Editing a minibinder against a bacterial DUF6948 domain-containing protein

The target was a bacterial DUF6948 domain-containing protein, possibly a single domain of it: MIGKTCIIRTNSAGVFLGTVKERKGKEVLLTDARRIWYWDGAATLSQLANEGTSKPGNCKFPAPVAEVLLTEAIEIIPATEAAIASIAAVPAWKK

The starting design was a 93-residue minibinder: GERRREIERIIEEAVEEVEEYYEDQPYLIHEALNRFMNRILEVITPEEKPKVWKLLDELVDAMEEEEGEGFSKDEFFRHLLEFLRKVRRLLLA

Predicted structure:
Amino acid sequence: MIGKTCIIRTNSAGVFLGTVKERKGKEVLLTDARRIWYWDGAATLSQLANEGTSKPGNCKFPAPVAEVLLTEAIEIIPATEAAIASIAAVPAWKK
Amino acid sequence: GERRREIERIIEEAVEEVEEYYEDQPYLIHEALNRFMNRILEVITPEEKPKVWKLLDELVDAMEEEEGEGFSKDEFFRHLLEFLRKVRRLLLA
């Protein structure tokens, strides 16, 4: 997983897409991380990781942050190149 | 009517999922939200859709304000339950 861009489900802090820089136990340090508050256009996180979204305008993904340390990661799903490009095209959720 | 009953069922099942997940499986609440939105958008009218989307935007705003500043499981669940109550009032008032 190190160096790969993955979707990460956490125990209580939600879902992220990010590049895995470090792992230790349940902790995952992500770079270029993007929170996924709400997704549409995919039935599951697995589909999102494999295909991306067919409805990027309905998704609620904030702009990326340079780093985030996730302290209770429970799923790490590598994303395909197609999914990464699709998610990157989702407009940043901004006020 | 049957539409009203279906809306009631969708909302109640979402509340039950959120309340069931709260203590032991908080990681499933995003799935609960996604499932709720997929189901409710299939049964509401075009006039109702933008109003529900606005309530979702308000939920996301509330969650963004909690991010990184002592994010609390309790407050996230409170915001999500409040969102579901607002949708209930919107659709079933």
């Amino acid at each position: 997983m190190i160096g790969k861009t993955c979707i990460i489900r956490t125990n209580s802090a939600g879902v992220f897409l990010g590049t895995v820089k470090e792992r230790k136990g349940k902790e995952v340090l992500l770079t270029d991380a993007r929170r996924i508050w709400y997704w549409d256009g995919a039935a599951t996180l697995s589909q999102l990781a494999n295909e991306g979204t067919s409805k990027p305008g309905n998704c609620k993904f904030p702009a990326p942050v340079a780093e985030v340390l996730l302290t209770e990661a429970i799923e790490i799903i590598p994303a395909t190149e197609a999914a990464i490009a699709s998610i990157a095209a989702v407009p940043a959720w901004k006020k | 009517g049957e539409r009203r009953r279906e809306i009631e069922r969708i909302i109640e099942e979402a509340v039950e999922e959120v309340e069931e997940y709260y203590e032991d499986q908080p990681y499933l609440i995003h799935e609960a939200l996604n499932r709720f939105m997929n189901r409710i958008l299939e049964v509401i009218t075009p006039e109702e859709k933008p109003k529900v989307w606005k309530l979702l935007d308000e939920l996301v705003d509330a969650m963004e304000e909690e991010e990184g500043e002592g994010f609390s499981k309790d407050e996230f669940f409170r915001h999500l339950l409040e969102f579901l109550r607002k949708v209930r009032r919107l659709l079933l008032a």

All structures and binding effects described here were predicted, and none were measured.

As a result of Pro26Tyr + Tyr27His + His30Gln + Asp61Trp, much of the predicted affinity was lost against the starting design, the first incumbent. On the binder's second helix, Pro26 had rested on target Asn11 and His30 on target Gly14, while Tyr27 had hydrogen-bonded with target Arg9 and Asn11 and leaned on Ile74. Asp61, on the third helix, had met target Trp93 and Lys95. The variant had no reliable docked structure, so the cause could not be traced.

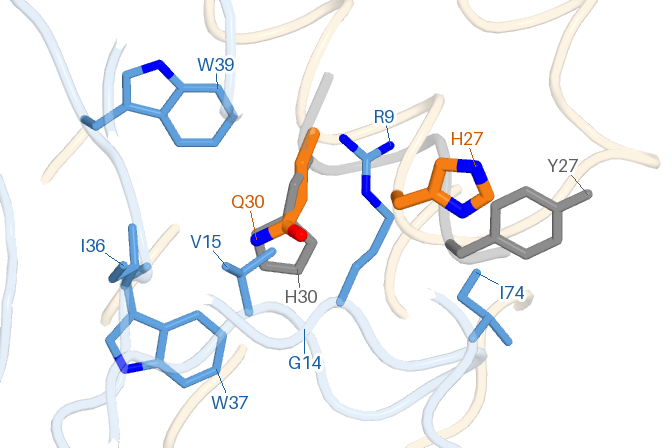
Tyr27His and His30Gln near target Arg9, Gly14 and Ile74, with old side chains gray, new ones orange and target residues blue. Each close-up shows one of several predicted models, with close polar atoms joined by dashes; the discussion ignores those that don't recur across predictions.

As long as Tyr27Phe + Trp53Tyr + Leu56Thr + Phe71Gln was included, the binder was predicted to fall far behind the incumbent. Binder Trp53 and Leu56 had flanked target Tyr38 from the third helix, and the binder's loop residue Phe71 had covered target Ala13 and Trp37. Shrinking these side chains or making them polar may have removed too much hydrophobic surface, though no dependable pose emerged to check.

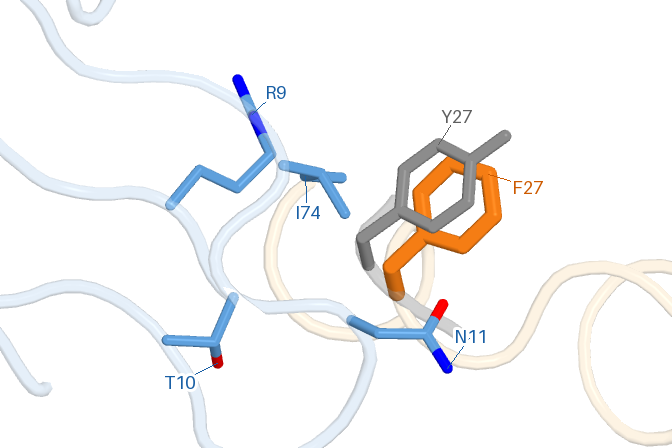
Tyr27Phe beside target Arg9, Asn11 and Ile74.

The Pro26Ala + Tyr27Leu + Asn34Leu + Glu67Tyr variant probably bound far worse, by the prediction. Binder Asn34 had hydrogen-bonded to the backbone of target Trp39, and binder Glu67 had formed a salt bridge with target Arg35. Leucine's side chain cannot hydrogen-bond and tyrosine is uncharged, but with the ring at binder position 27 also gone and the placement uncertain, no single edit could be blamed.

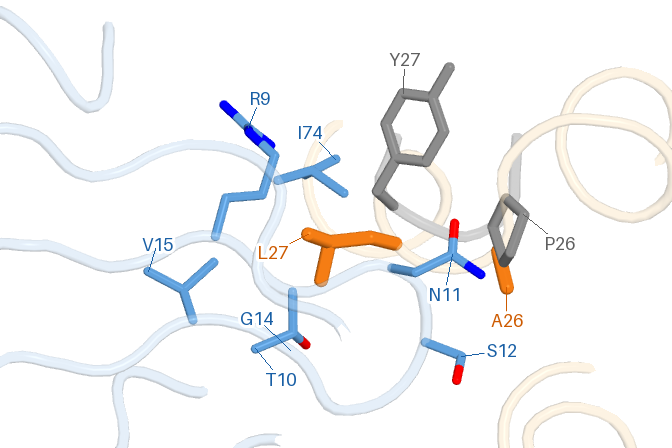
Tyr27Leu and Pro26Ala, overlaid on the earlier pose, near target Arg9, Asn11 and Ile74.

What Met37Leu + Glu64Phe did, basically, was reduce predicted binding. On the binder's second helix, Leu37 kept methionine's contact with target Tyr38. On the third, Glu64 had hydrogen-bonded to target Trp37 and lain against Pro62 and Trp93, whereas phenylalanine only grazed Arg35 and Trp37. Some contacts appeared elsewhere, but binder Tyr27 let go of target Arg9. The missing polar partner for target Trp37 was a plausible cause.

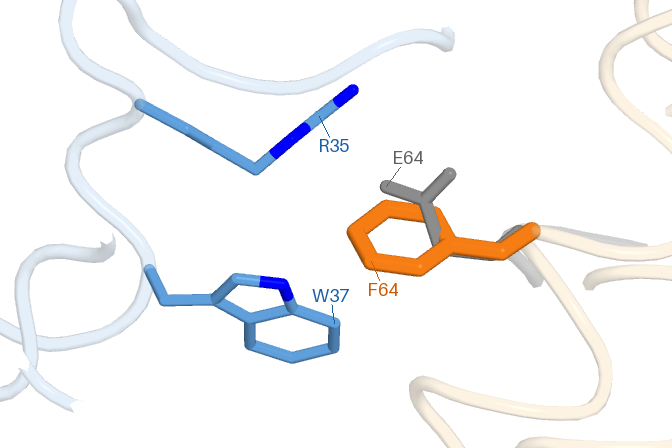
Glu64Phe beside target Arg35 and Trp37, with the old binder overlaid on the new pose.

With Glu31Met + Met37Gln, predicted affinity dropped sharply, and the binder could not be placed with confidence. Its Glu31, on the second helix, had paired with target Arg9 and touched Trp39. The edits removed that charge and put a polar amide where methionine had met the ring of target Tyr38, and either could have hurt.

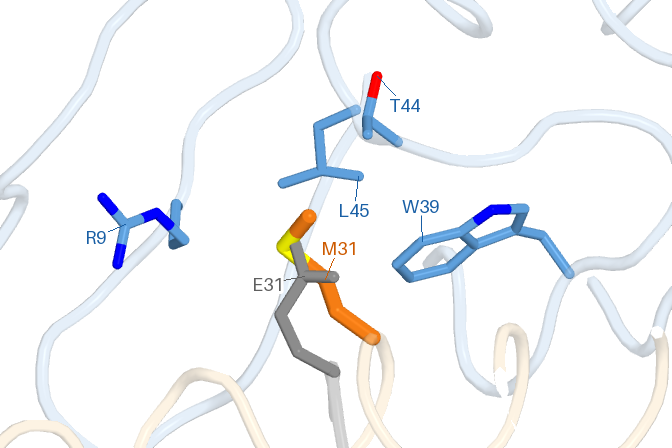
Glu31Met near target Arg9 and Trp39.

A binder carrying Trp53His + Asp57Ile was expected to underperform the incumbent badly. Its Trp53 had spanned target Tyr38 and Asn58, and its Asp57 had formed a salt bridge with target Lys60. Histidine offers a smaller ring and isoleucine no charge, which may explain why no convincing complex was found.

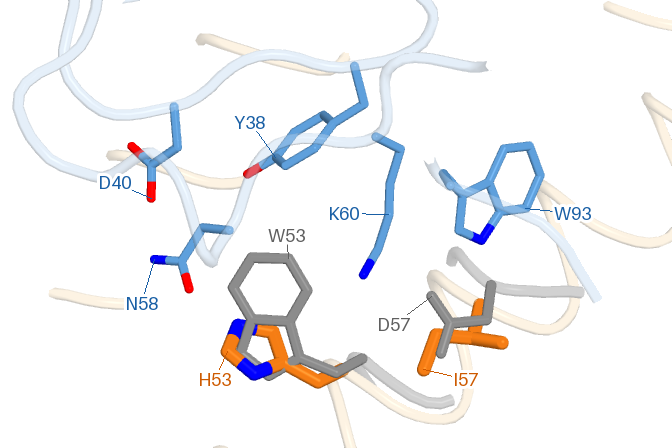
Trp53His and Asp57Ile near target Tyr38, Asn58 and Lys60.

The Glu31Asp + Phe76Tyr variant was predicted to bind better, and became the incumbent. The shorter binder Asp31 kept the salt bridge to target Arg9 and the contact with Trp39. On the binder's fourth helix, position 76 went from no lasting contact to brushing target Trp37. Binder Asn34 added a hydrogen bond to the backbone of target Ala42, while contacts with target Asn11 and Pro62 thinned. The helix may have seated better, but neither edit was tested alone.

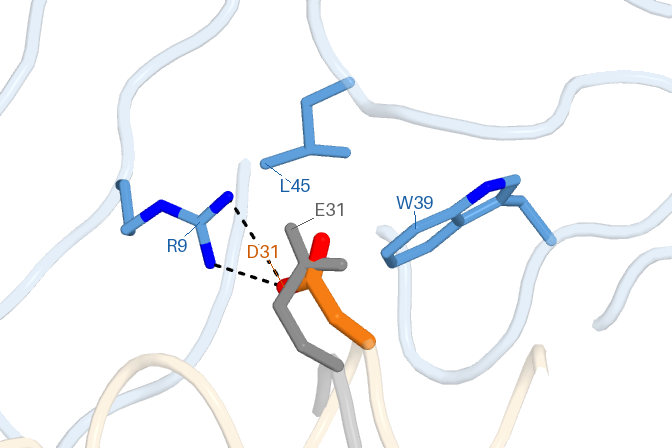
Glu31Asp beside target Arg9, Trp39 and Leu45.

What Leu56Ile + Phe71Leu did was weaken modelled binding. Binder position 56 traded target Tyr38 for Lys60, and position 71 moved from target Ser12 and Ala13 to Trp37. Binder Tyr76 took over the vacated spot and hydrogen-bonded to the backbone of target Gly14. With contacts both gained and lost, the structure did not clearly explain the decline.

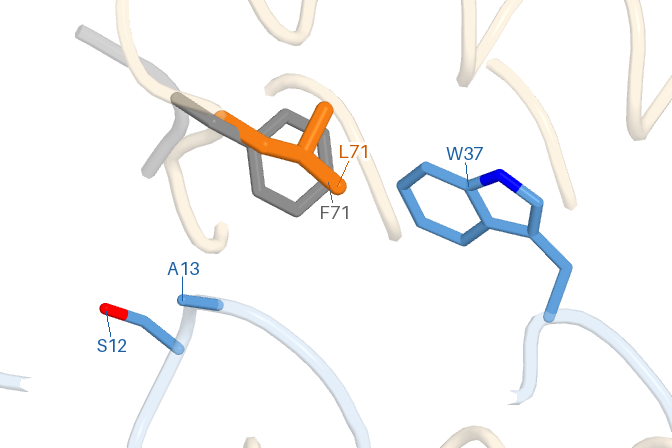
Phe71Leu among target Ser12, Ala13 and Trp37.

As a result of Tyr27Trp + Asn38Ser + Asp61Glu + Phe71Leu, predicted affinity was gained, and this variant took over as incumbent. Binder Trp27 kept tyrosine's contacts with target Arg9, Asn11 and Ile74 and restored a backbone-to-backbone hydrogen bond with Asn11. Binder position 38 gave up a faint touch on target Asp40, and Glu61 stayed against target Trp93 and Lys95 without aspartate's salt bridge. Binder Leu71 again moved to target Trp37, with Tyr76 filling in at target Ser12 and Ala13. The larger ring may have steadied the helix, though the credit belonged to the set.

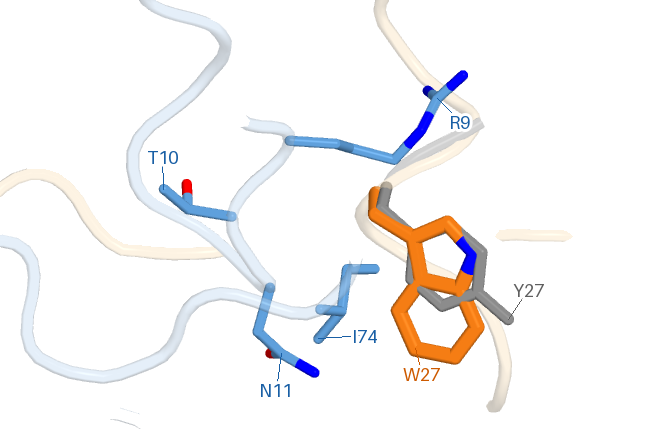
Tyr27Trp against target Arg9, Asn11 and Ile74.

With Asn34Asp + Leu56Tyr included, the binder was predicted to trail the incumbent by a wide margin, and it had no trustworthy pose. Its Asn34 had hydrogen-bonded to the backbone of target Trp39 and Ala42. Aspartate has a similar shape but cannot donate a hydrogen bond, and tyrosine may have crowded the space beside target Tyr38 and Lys60.

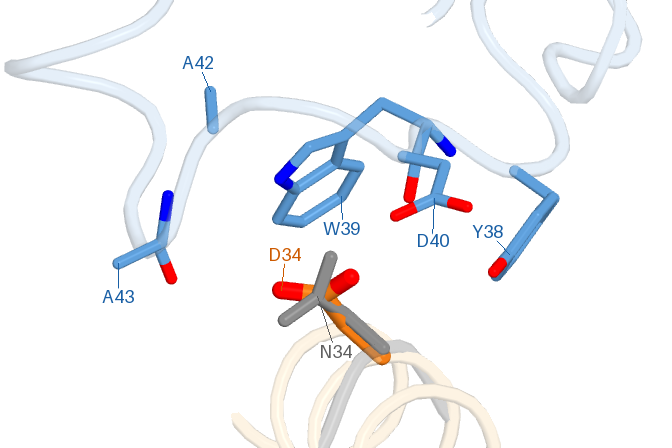
Asn34Asp, overlaid on the earlier pose, near target Trp39, Asp40 and Ala42.

The His30Tyr + Met37Phe + Met63Tyr + Leu71Ser variant probably bound much worse, according to the computation. The binder's His30 had touched target Gly14 and Trp39, its Met37 target Tyr38, and its Met63 and Leu71 target Trp37. Bulky rings may not have fitted among these aromatics, and serine offers little to pack with, but the docking was too uncertain to tell.

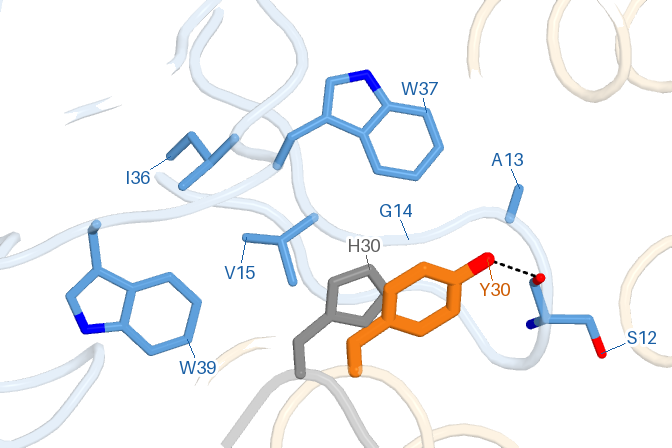
His30Tyr near target Gly14, Trp37 and Trp39.

What His30Val + Lys73Ala did, basically, was boost predicted binding, giving a new incumbent. Binder Val30 kept target Trp39 and exchanged Gly14 for Val15, while position 73, on the fourth helix, only skimmed target Ser12 before and after. Binder Asp31 lost its touch on target Trp39, and binder Tyr76 loosened from target Ser12 and Ala13. A compact nonpolar side chain plausibly suited this hydrophobic spot, although removing the lysine may also have helped.

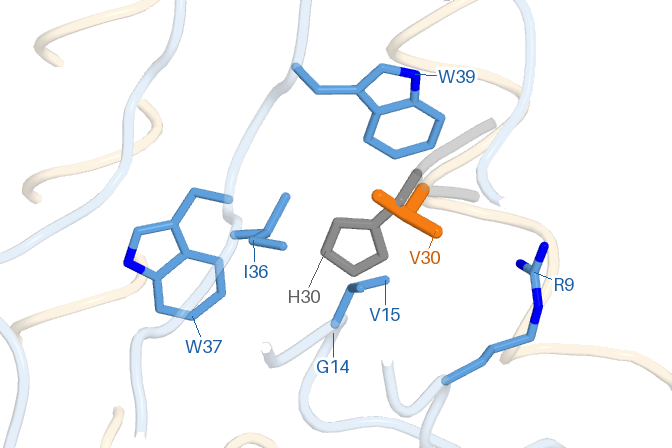
His30Val beside target Gly14, Val15 and Trp39.

After Leu56Met + Glu67Gln, predicted affinity was neither gained nor lost, and the incumbent stayed. Binder Met56 reached target Tyr38 and Lys60 just as leucine had. Binder Gln67 lost hold of target Arg35, while binder Glu61 picked up a salt bridge with target Lys95. Either the Arg35 pairing mattered little or the other changes offset its loss.

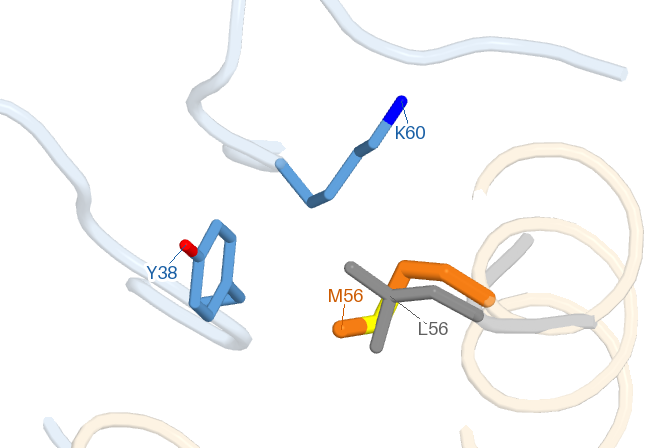
Leu56Met beside target Tyr38 and Lys60.

As long as Leu56Ile + Val60Ile was present, the binder was expected to underperform the incumbent. Binder Ile56 again missed target Tyr38, while Ile60 kept valine's contacts with target Trp37, Lys60 and Trp93. Binder Leu33 also came off target Tyr38, and binder Glu64 off target Trp93, suggesting that the extra bulk nudged the helices away.

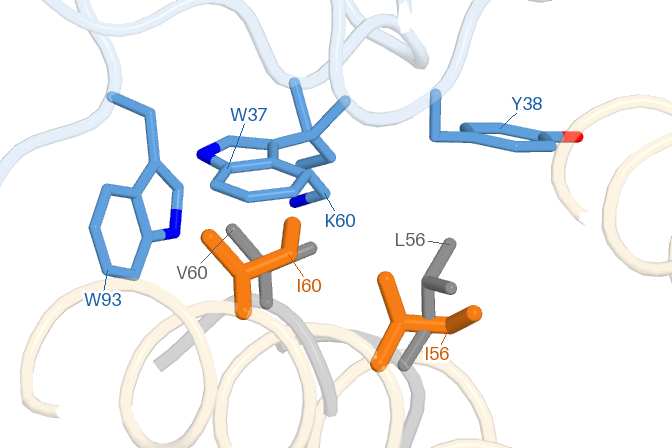
Val60Ile and Leu56Ile among target Trp37, Tyr38, Lys60 and Trp93.

The Lys51Ala + Leu56Ile variant was predicted to bind about equally, leaving the incumbent in place. Position 51, on the binder's third helix, stayed clear of the target, and Ile56 once more kept only target Lys60. Unless the alanine compensated, this isoleucine cost little, which pointed to Val60Ile, alone or in combination, as the trouble in the previous variant.

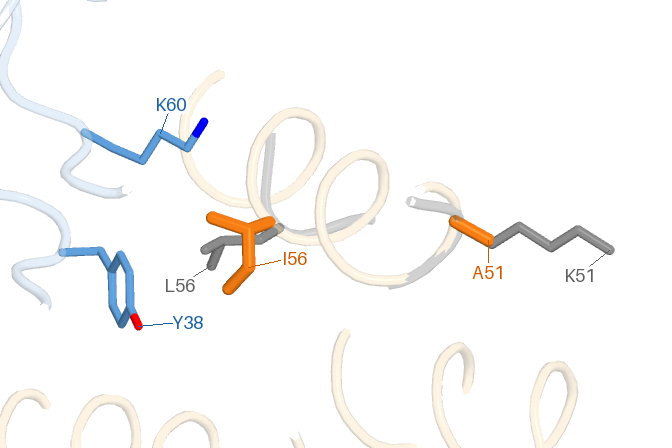
Leu56Ile and Lys51Ala, with target Tyr38 and Lys60.

What Glu64Leu + Glu65Asp did was reduce predicted binding severely. Binder Leu64 still lay against target Trp37 and Trp93 and added Pro62, and binder Asp65 turned a glancing contact with target Lys95 into a salt bridge. However, the hydrogen bond to target Trp37 disappeared, as it had with Glu64Phe. That shared loss suggested the bond mattered more than extra packing, though neither edit at position 64 was made alone.

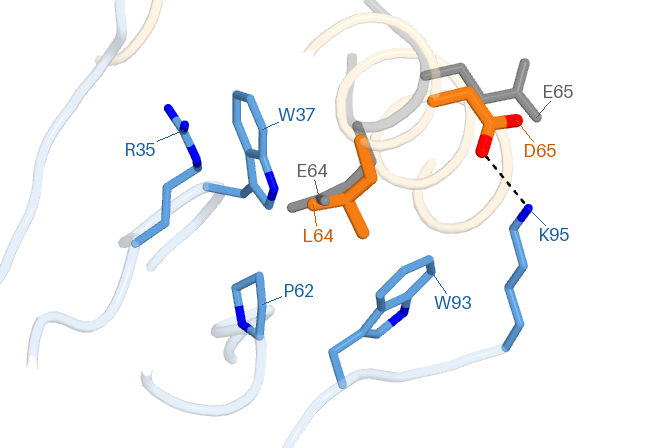
Glu64Leu and Glu65Asp near target Trp37, Pro62, Trp93 and Lys95.

The best design carried Tyr27Trp + His30Val + Glu31Asp + Asn38Ser + Asp61Glu + Phe71Leu + Lys73Ala + Phe76Tyr. It was predicted to bind far better than the start, with a confidently modelled interface: GERRREIERIIEEAVEEVEEYYEDQPWLIVDALNRFMSRILEVITPEEKPKVWKLLDELVEAMEEEEGEGLSADEYFRHLLEFLRKVRRLLLA

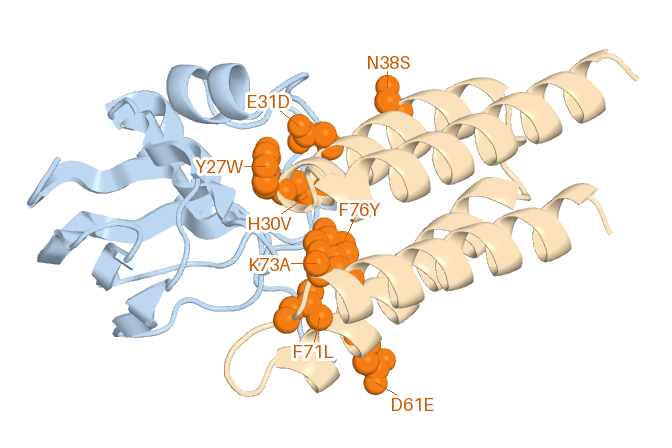
The whole final complex, with the target pale blue, the binder pale orange and side chains that differ from the start as orange spheres.

For this target, the predictions favored hydrophobic cover over its Trp37, Tyr38 and Trp39, held in place by polar partners. On the binder's second helix, that meant a large aromatic at 27 against target Arg9, Asn11 and Ile74, a small nonpolar residue at 30, an acid at 31 for target Arg9, and asparagine at 34 for the target's backbone. Binder Leu33, Met37, Trp53 and a leucine or methionine at 56 surrounded target Tyr38, while binder Val60, Met63 and Leu71 covered target Trp37. The binder's third helix also supplied Asp57 for target Lys60 and Glu64 to hydrogen-bond with target Trp37, whereas its charge at 67 seemed negotiable.

With the caveat that edits always came in groups, the predictions argued against nonpolar replacements at binder positions 31, 57 and 64, replacing the amide at 34, smaller rings at 27 or 53, and added bulk at 30, 37, 60 or 63.